# Reading a nanobody interface on a MAM domain-containing protein

The starting design is a 116-residue nanobody set against strands and loops of its target, a MAM domain-containing protein from Onchocercidae. The target sequence may be just one domain of that protein. All structures and binding outcomes here are computed predictions, not laboratory measurements.

Target: MEEEKYEERRATLSFSYWRSNNISKLDVCIAQQNAFICTYTAPDIVGNELRWIKQKITLSNNLLTPFKIVFRARNIHTPSDIVAVDEIEYSNYPPKAFSSSVCFI

Starting nanobody: QVQLQESGGGLVQPGGSLRLSCAASGDISKIPALGWYRQSPGKQRELVATILDKDHKVHVYSVKGRFTISRENAKNAWYLQMNSLKPEDTGVYYCHALSSDGTDSWGQGTQVTVSS

Here is the predicted structure of the unmutated complex.
């Protein structure tokens, strides 16, 4: 019973990003052992305003195995193609997997 | 389209400091990206630091903690304070502005040489 509710808790990744155009793309990807999977791609810029966008995404329960979070910029062709990421915060609030404390991190 | 002019480059010893200035011919308060780039011989021009949106400063890893970008909207200018300079910082430094309509402007460049 407790396992089902515990498995619904997920790690959260918060970040801000800024992109100079819609040709250059930003992905958020997870690298584990033999897998590299991109689970988020920043949507196209709407209108003409270039501004910082705050984003929060939920990472899957399958992240109990060691992993790396990768911010990937694609289609950077000229010096004016900018993809910037800042204010990166990771929150992992359930299970006790990697912290090994009596209560998880 | 704004015209840009760099100043403040020169020869300096390792560990020294320089302050680069970029003067713009027009209002910079609404320009969404104001930046500094550098180009070493035989390499492509690369970003060093930029102010995105109003005052969100971004510095590349190799200069973080040593260089600081800043702006003065009243003077239509922005700056790069370069401290703890290393020989690998040698290159031509260009100021850059990316307007909201997607056009960009570049200065002519100012040489920075860090050498014993």
């Amino acid at each position: 019973m407790e396992e089902e509710k515990y498995e619904e808790r997920r790690a959260t990744l918060s970040f801000s990003y800024w992109r100079s155009n819609n040709i250059s793309k930003l992905d958020v990807c997870i690298a584990q052992q033999n897998a590299f999977i991109c689970t988020y791609t920043a949507p196209d810029i709407v209108g003409n305003e270039l501004r910082w966008i705050k984003q929060k995404i939920t990472l899957s329960n399958n992240l109990l195995t060691p992993f790396k979070i990768v911010f990937r910029a694609r289609n950077i062709h000229t010096p004016s193609d900018i993809v910037a990421v800042d204010e990166i915060e990771y929150s992992n609030y359930p299970p006790k997997a990697f912290s090994s404390s009596v209560c998880f991190i | 389209q704004v015209q840009l002019q760099e100043s403040g480059g020169g020869l300096v010893q390792p560990g020294g400091s320089l302050r680069l200035s970029c003067a713009a011919s027009g209002d910079i308060s609404k320009i969404p990206a104001l930046g500094w780039y550098r180009q070493s011989p035989g390499k492509q021009r690369e970003l060093v630091a930029t102010i995105l949106d109003k005052d969100h400063k971004v510095h590349v890893y190799s200069v973080k903690g040593r260089f600081t970008i800043s702006r003065e909207n009243a003077k239509n200018a922005w700056y790069l304070q370069m401290n703890s300079l290393k020989p690998e910082d040698t290159g031509v430094y260009y100021c850059h502005a990316l307007s909201s309509d997607g056009t960009d402007s570049w200065g002519q460049g100012t040489q920075v040489t860090v050498s014993s």

Residues are numbered sequentially along each chain, not by an antibody scheme.

The binder's CDR2 gathers around target W52, with L52, D53, H56 and V58 all lying against it. Binder L52 also touches target W18, D53 touches target R51, and H56 hydrogen-bonds to target W52 and D86. In CDR1, P32 rests on target L50 and A33 on target W18. Framework residues Y37 and W106 meet target P79, with Y37 bonding to its backbone, while H96 and D104 of CDR3 hydrogen-bond to target S80.

Each step mutates the baseline, the best design so far, and is judged against it. Mutations always refer to the binder.

## CDR1 and CDR2 around the target's tryptophans

Is L52->P + H56->Q, both in CDR2, favourable or unfavourable for binding? Strongly unfavourable, by prediction. The contacts of L52 with target W18 and W52, and of H56 with target W52 and D86, give way to no reliable binding arrangement. Proline constrains the backbone and glutamine lacks histidine's ring, so either could be responsible.

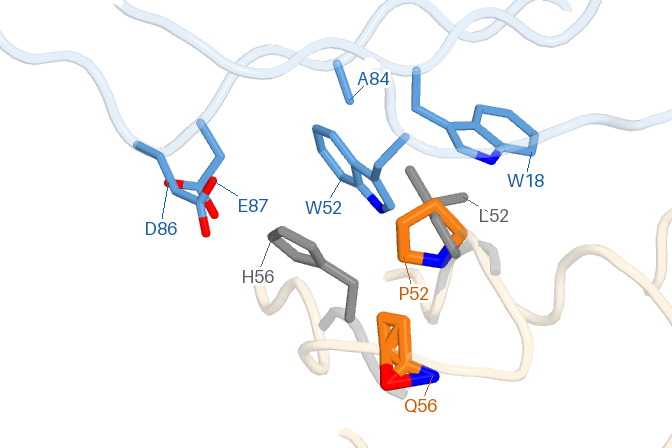
L52->P + H56->Q laid onto the baseline's pose near target W18, W52 and D86, with old side chains gray, new ones orange and target residues blue. Each close-up shows one of several predicted models, with close polar atoms joined by dashes; the text follows the consensus of the predictions, so the two can differ.

Would P32->M + H96->Q strengthen the binder's grip? No, the predicted grip is far weaker. P32 in CDR1 rests on target L50 and H96 in CDR3 bonds to target S80, but the variant has no dependable placement. With two separate patches altered, this step cannot apportion the damage.

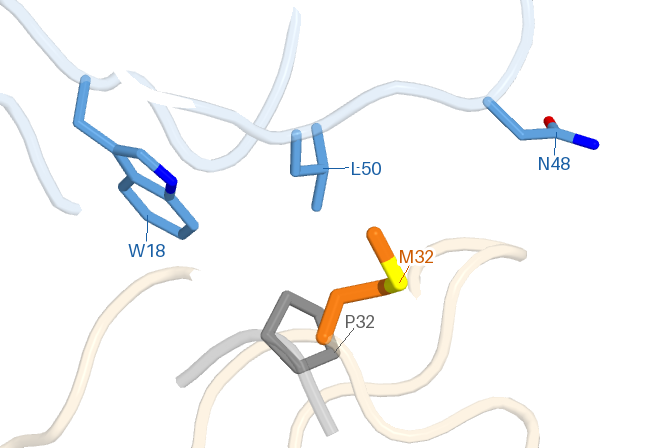
P32->M beside target W18, N48 and L50.

Does L52->I + D53->T in CDR2 rate as positive, negative or null for predicted affinity? Negative, most likely. I52 still lies on both target tryptophans, while T53 trades aspartate's packing on target R51 and W52 for a backbone hydrogen bond to W52. Binder P32 takes over from A33 against target W18, and H56 loses its bond to target W52. Both new residues branch close to the backbone, which may shift the loop unhelpfully.

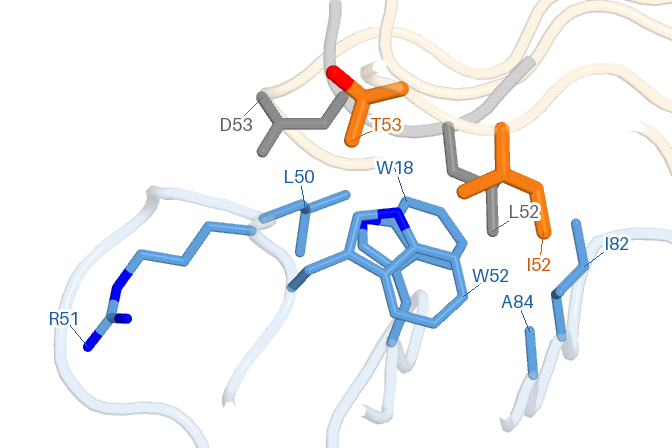
L52->I + D53->T near target W18, R51 and W52.

Up, down or flat: where does binding go after P32->W + L52->Y? Sharply down, in the prediction. Large rings replace the CDR1 proline on target L50 and the CDR2 leuc​ine on target W18 and W52, and no convincing complex emerges. Crowding at either site is plausible.

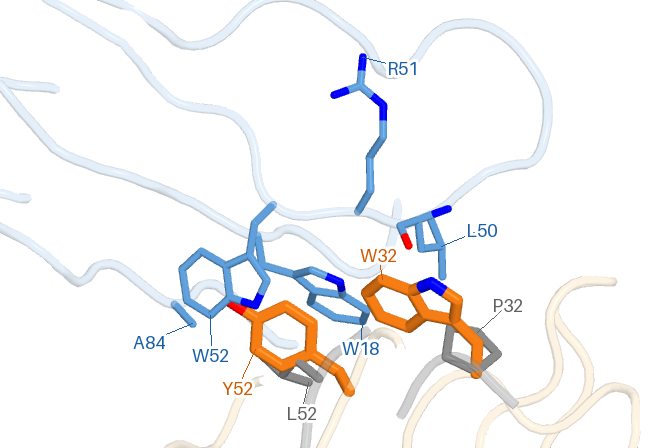
L52->Y + P32->W laid onto the baseline's pose near target W18, L50 and W52.

Is D53->S in CDR2 favourable or unfavourable? Neither; predicted binding looks neutral. In place of aspartate's packing on target R51 and W52, serine hydrogen-bonds to target W18 and, through the backbone, to W52. Binder L98 gains contact with target L50, and H96 loses its bond to target S80. The changes may offset one another, and the negative charge at 53 appears dispensable.

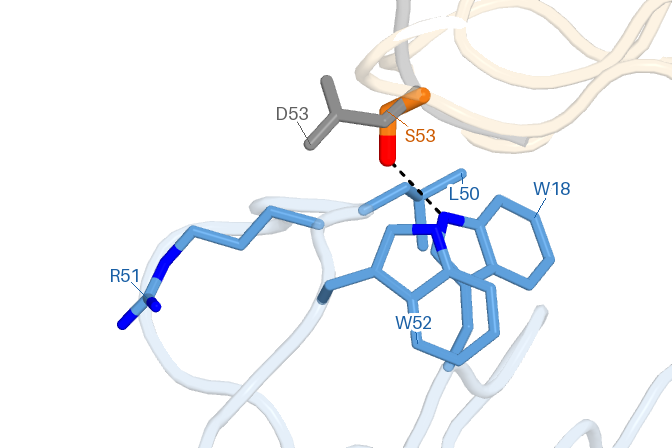
D53->S near target W18, R51 and W52.

Would P32->M alone tighten the grip? No, the modelled grip weakens greatly. The CDR1 contact with target L50 gives way to an uncertain pose, so this mutation is harmful without H96->Q. Methionine is hydrophobic like proline, which suggests that its length or flexibility is the problem.

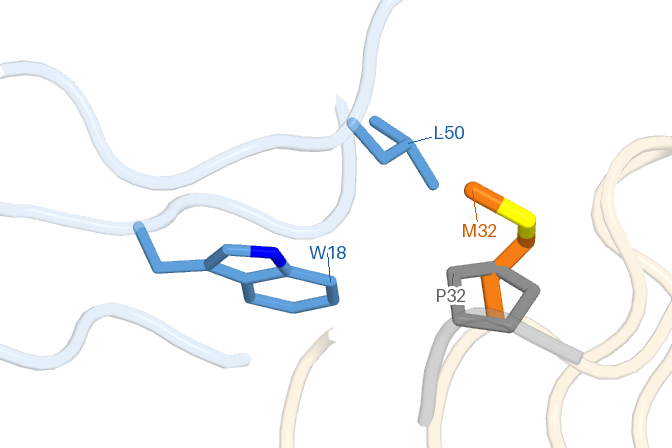
P32->M next to target W18 and L50.

## The CDR3 edge and the CDR2 face

Is S100->E in CDR3 positive, negative or null for affinity? Probably null, as computed. Serine only grazes target N48, and glutamate does the same, so the added charge finds no partner. The bond from binder H96 to target S80 disappears again with no evident cost.

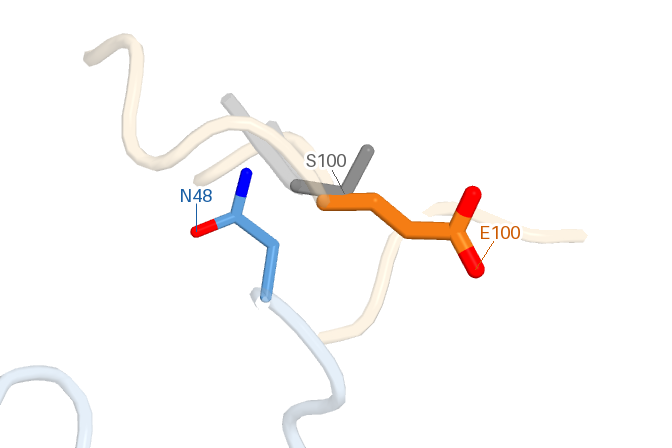
S100->E near target N48.

Does binding go up, down or stay flat with L52->Y alone? The prediction goes far down. Leucine fits against target W18 and W52, whereas tyrosine leaves the binder with no settled position, even without P32->W. An aromatic ring might seem a natural partner for tryptophans, but this CDR2 site probably lacks room for one.

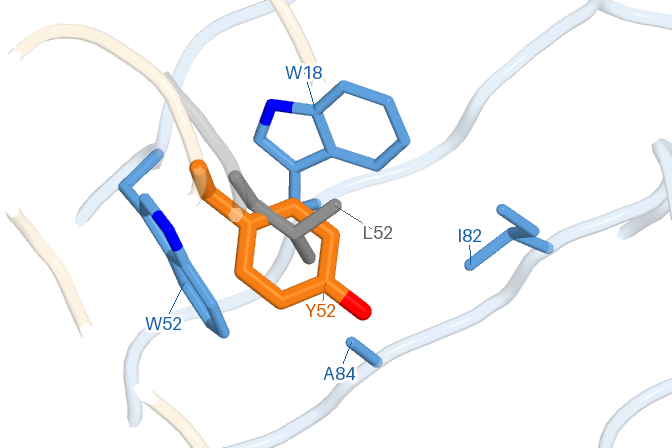
L52->Y among target W18, W52, I82 and A84.

Is H56->R + V58->F in CDR2 favourable or unfavourable? Favourable, the prediction says, and the pair becomes the baseline. Histidine's hydrogen bonds to target W52 and D86 give way to arginine's salt bridges with target D86 and E87, while packing on W52 persists. Valine touches only target W52, but phenylalanine also reaches target A84, D86, V102 and C103.

Elsewhere, binder L47 meets target I105, L52 gains target I82, and H96 loses its bond to target S80. A long positive side chain suits the neighbouring acids, and a broad ring can cover more surface, though this step cannot divide the credit between them.

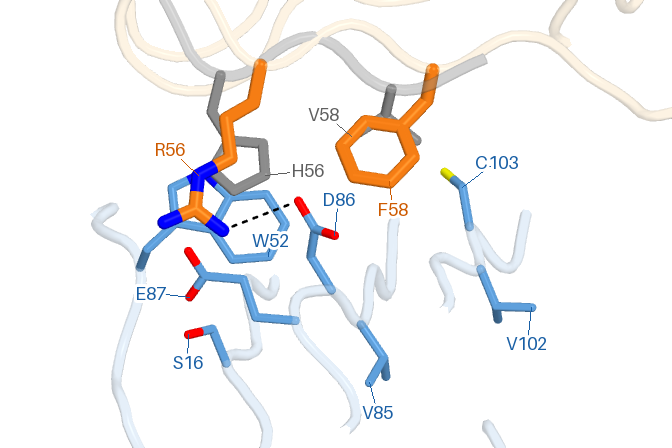
H56->R + V58->F near target W52, D86, E87, V102 and C103.

Would D53->G strengthen the grip of this new baseline? Yes, it strengthens predicted binding and is carried forward. Aspartate leans on target W52, whereas glycine only brushes target W18 and W52, and neighbouring binder L52 gains a backbone hydrogen bond to W52.

Glycine's freedom may let CDR2 settle more comfortably. A backbone bond is probably not the whole story, since the serine and threonine variants also make one, from position 53, without a gain. They are built on the starting design, however, so the comparison is imperfect.

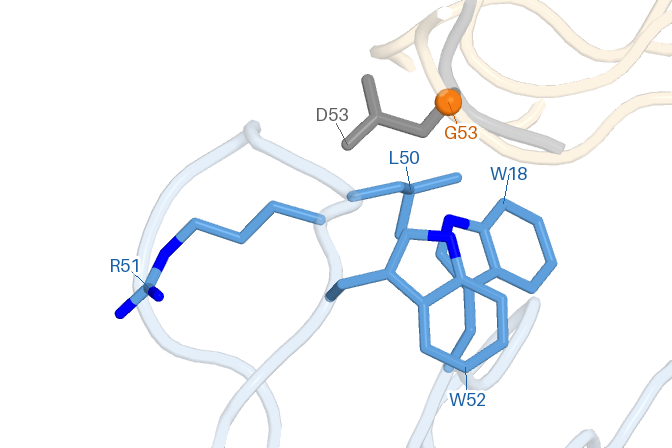
D53->G beside target W18, R51 and W52.

How does R56->Q in CDR2 rate for affinity: positive, negative or null? Strongly negative, by the computed result. Glutamine still lies on target W52 and hydrogen-bonds to D86, but the salt bridges to target D86 and E87 are gone. This single mutation suggests that the acidic pair wants a positive charge, for which a neutral hydrogen bond is a poor substitute.

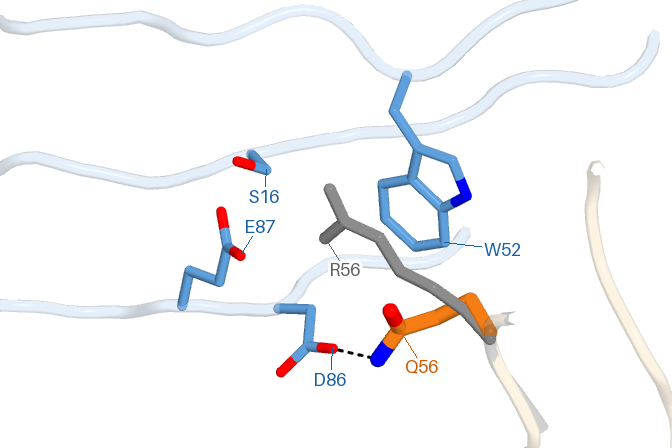
R56->Q facing target W52, D86 and E87.

## The three CDRs and the target loop around L50

Up, down or flat after S99->T in CDR3? Predicted binding is flat. Serine and threonine both just skim target L50, so the extra methyl group seems to have little to press against.

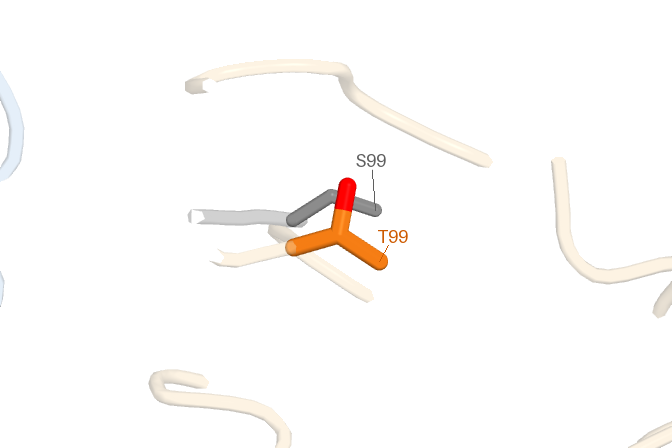
S99->T, with no target residue close enough to be drawn.

Is L52->D + S100->L favourable or unfavourable? It is predicted to be very unfavourable, with no trustworthy pose. In the baseline, L52 of CDR2 sits against target W18, W52 and I82, while S100 of CDR3 only skirts target N48 and L50. Burying a carboxylate among hydrophobic side chains is costly, making D52 the likelier culprit, although it is not tested alone.

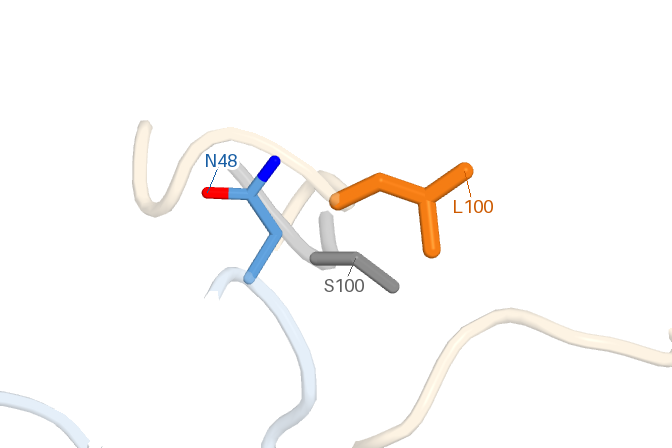
S100->L laid onto the baseline's pose near target N48.

Would A33->G + R56->Y give a firmer hold? No, the predicted hold is far weaker and the binder's placement becomes uncertain. Glycine removes the CDR1 methyl group that touches target W18, and tyrosine removes the CDR2 charge that pairs with target D86 and E87. The latter loss echoes R56->Q, but both mutations may contribute.

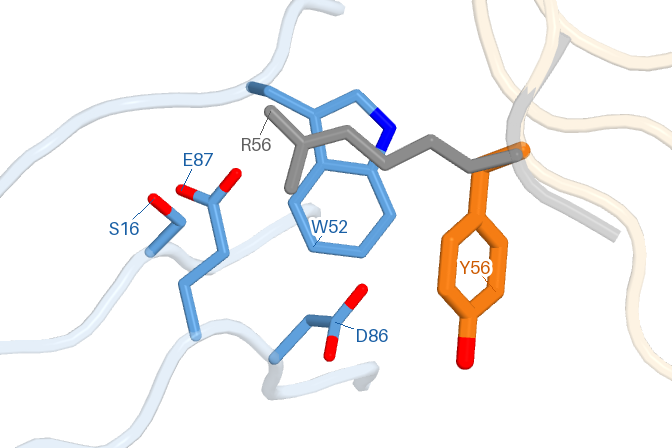
R56->Y near target W52, D86 and E87.

Is T50->R + L52->N in CDR2 positive, negative or null? Heavily negative for predicted affinity, with no credible docked position. Binder T50 has no consistent target contact, and arginine adds bulk and charge there. Asparagine is near leucine's size but polar, probably a poor match for target W18, W52 and I82. Neither effect is isolated.

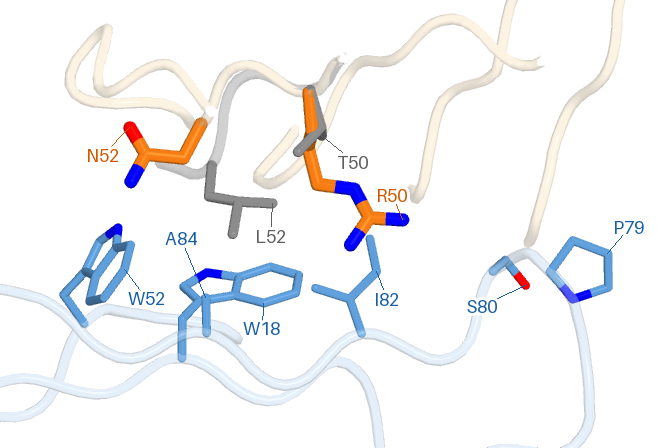
L52->N + T50->R laid onto the baseline's pose near target W18, W52, P79 and I82.

Which way does binding move after P32->A + S100->N: up, down or flat? Flat, in the model. Alanine keeps proline's CDR1 contact with target L50. In CDR3, asparagine goes beyond serine's glancing touch to lie against target E49 and bond to the backbone of L50, yet brings no net gain. Unless the two mutations cancel, position 32 appears to need compactness more than proline's ring, which fits the methionine and tryptophan results.

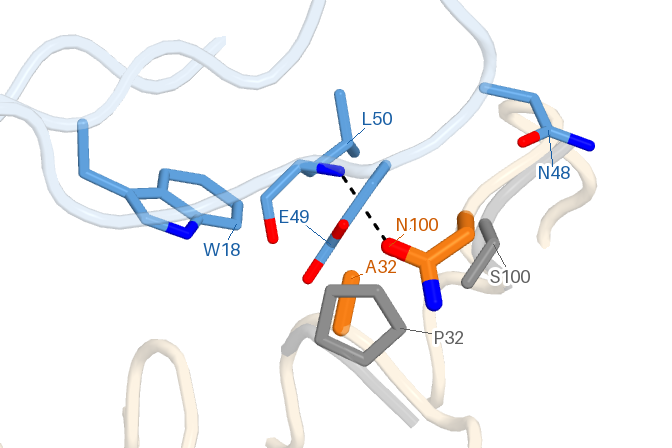
S100->N + P32->A near target N48, E49 and L50.

Is S100->A favourable or unfavourable? Neither; it is predicted to be about neutral. Serine's faint contact with target N48 and L50 becomes a faint contact with L50 alone, so this CDR3 hydroxyl seems to contribute little.

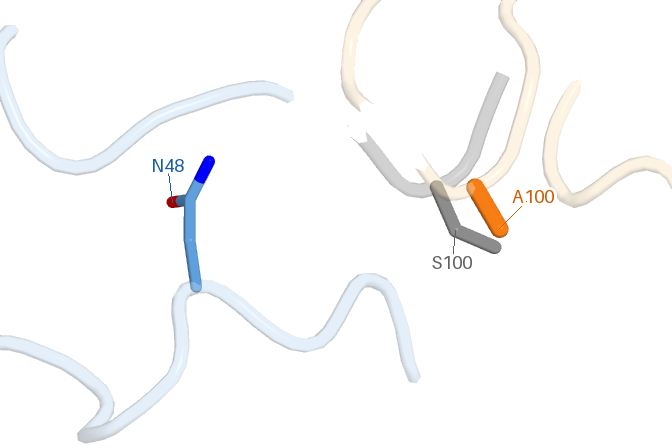
S100->A near target N48.

Would G102->R + D104->N in CDR3 strengthen the grip? No, predicted binding stays roughly where it was. Binder position 102 goes from having no regular contact to lying against target L50, while position 104 loses its hydrogen bond to target S80 and hardly reaches it. Gain and loss may balance, or both may be minor.

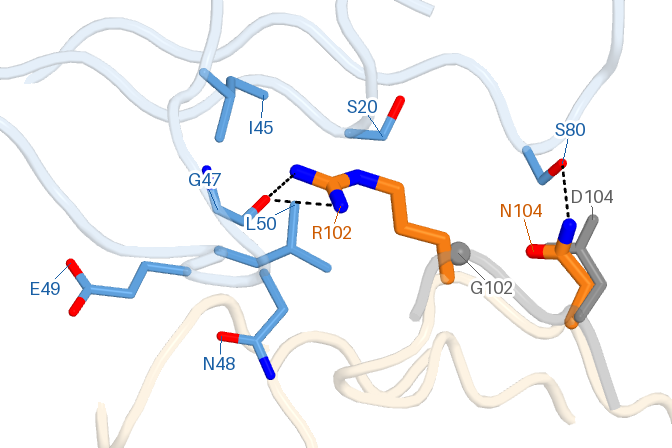
G102->R + D104->N near target L50 and S80.

## The whole interface

The best design carries D53->G + H56->R + V58->F, all in CDR2. It is predicted to bind far better than the starting design, and its modelled interface is confident.

Final nanobody: QVQLQESGGGLVQPGGSLRLSCAASGDISKIPALGWYRQSPGKQRELVATILGKDRKFHVYSVKGRFTISRENAKNAWYLQMNSLKPEDTGVYYCHALSSDGTDSWGQGTQVTVSS

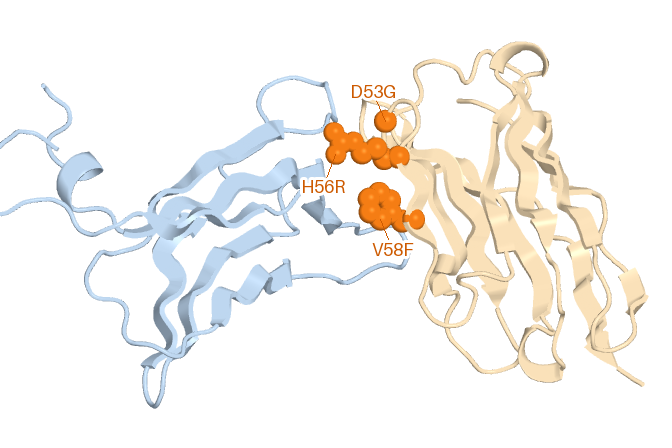
The whole final complex, with the target pale blue, the binder pale orange and the side chains that differ from the start as orange spheres.

The predictions favour a binder whose CDR2 fits closely around target W52. At binder position 52 they favour leucine, against target W18, W52 and I82. Tyrosine alone is heavily penalized, and isoleucine, proline, aspartate and asparagine all fare worse in the pairs tried. Position 53 does best as glycine. Position 56 calls for arginine, whose charge meets target D86 and E87, accompanied by phenylalanine at 58 over target W52 and A84, though that ring's own contribution is never isolated.

Around this core, the predictions favour small CDR1 residues, with proline or perhaps alanine at 32 on target L50 and alanine retained at 33 on target W18. Binder Y37 on target P79, L98 on target S20 and L50, and D104 on target S80 complete the modelled interface. CDR3 positions 99, 100, 102 and 104 accept several substitutions with no predicted benefit. The things to avoid are bulk at 32, large or polar replacements at 52, and loss of the positive charge at 56.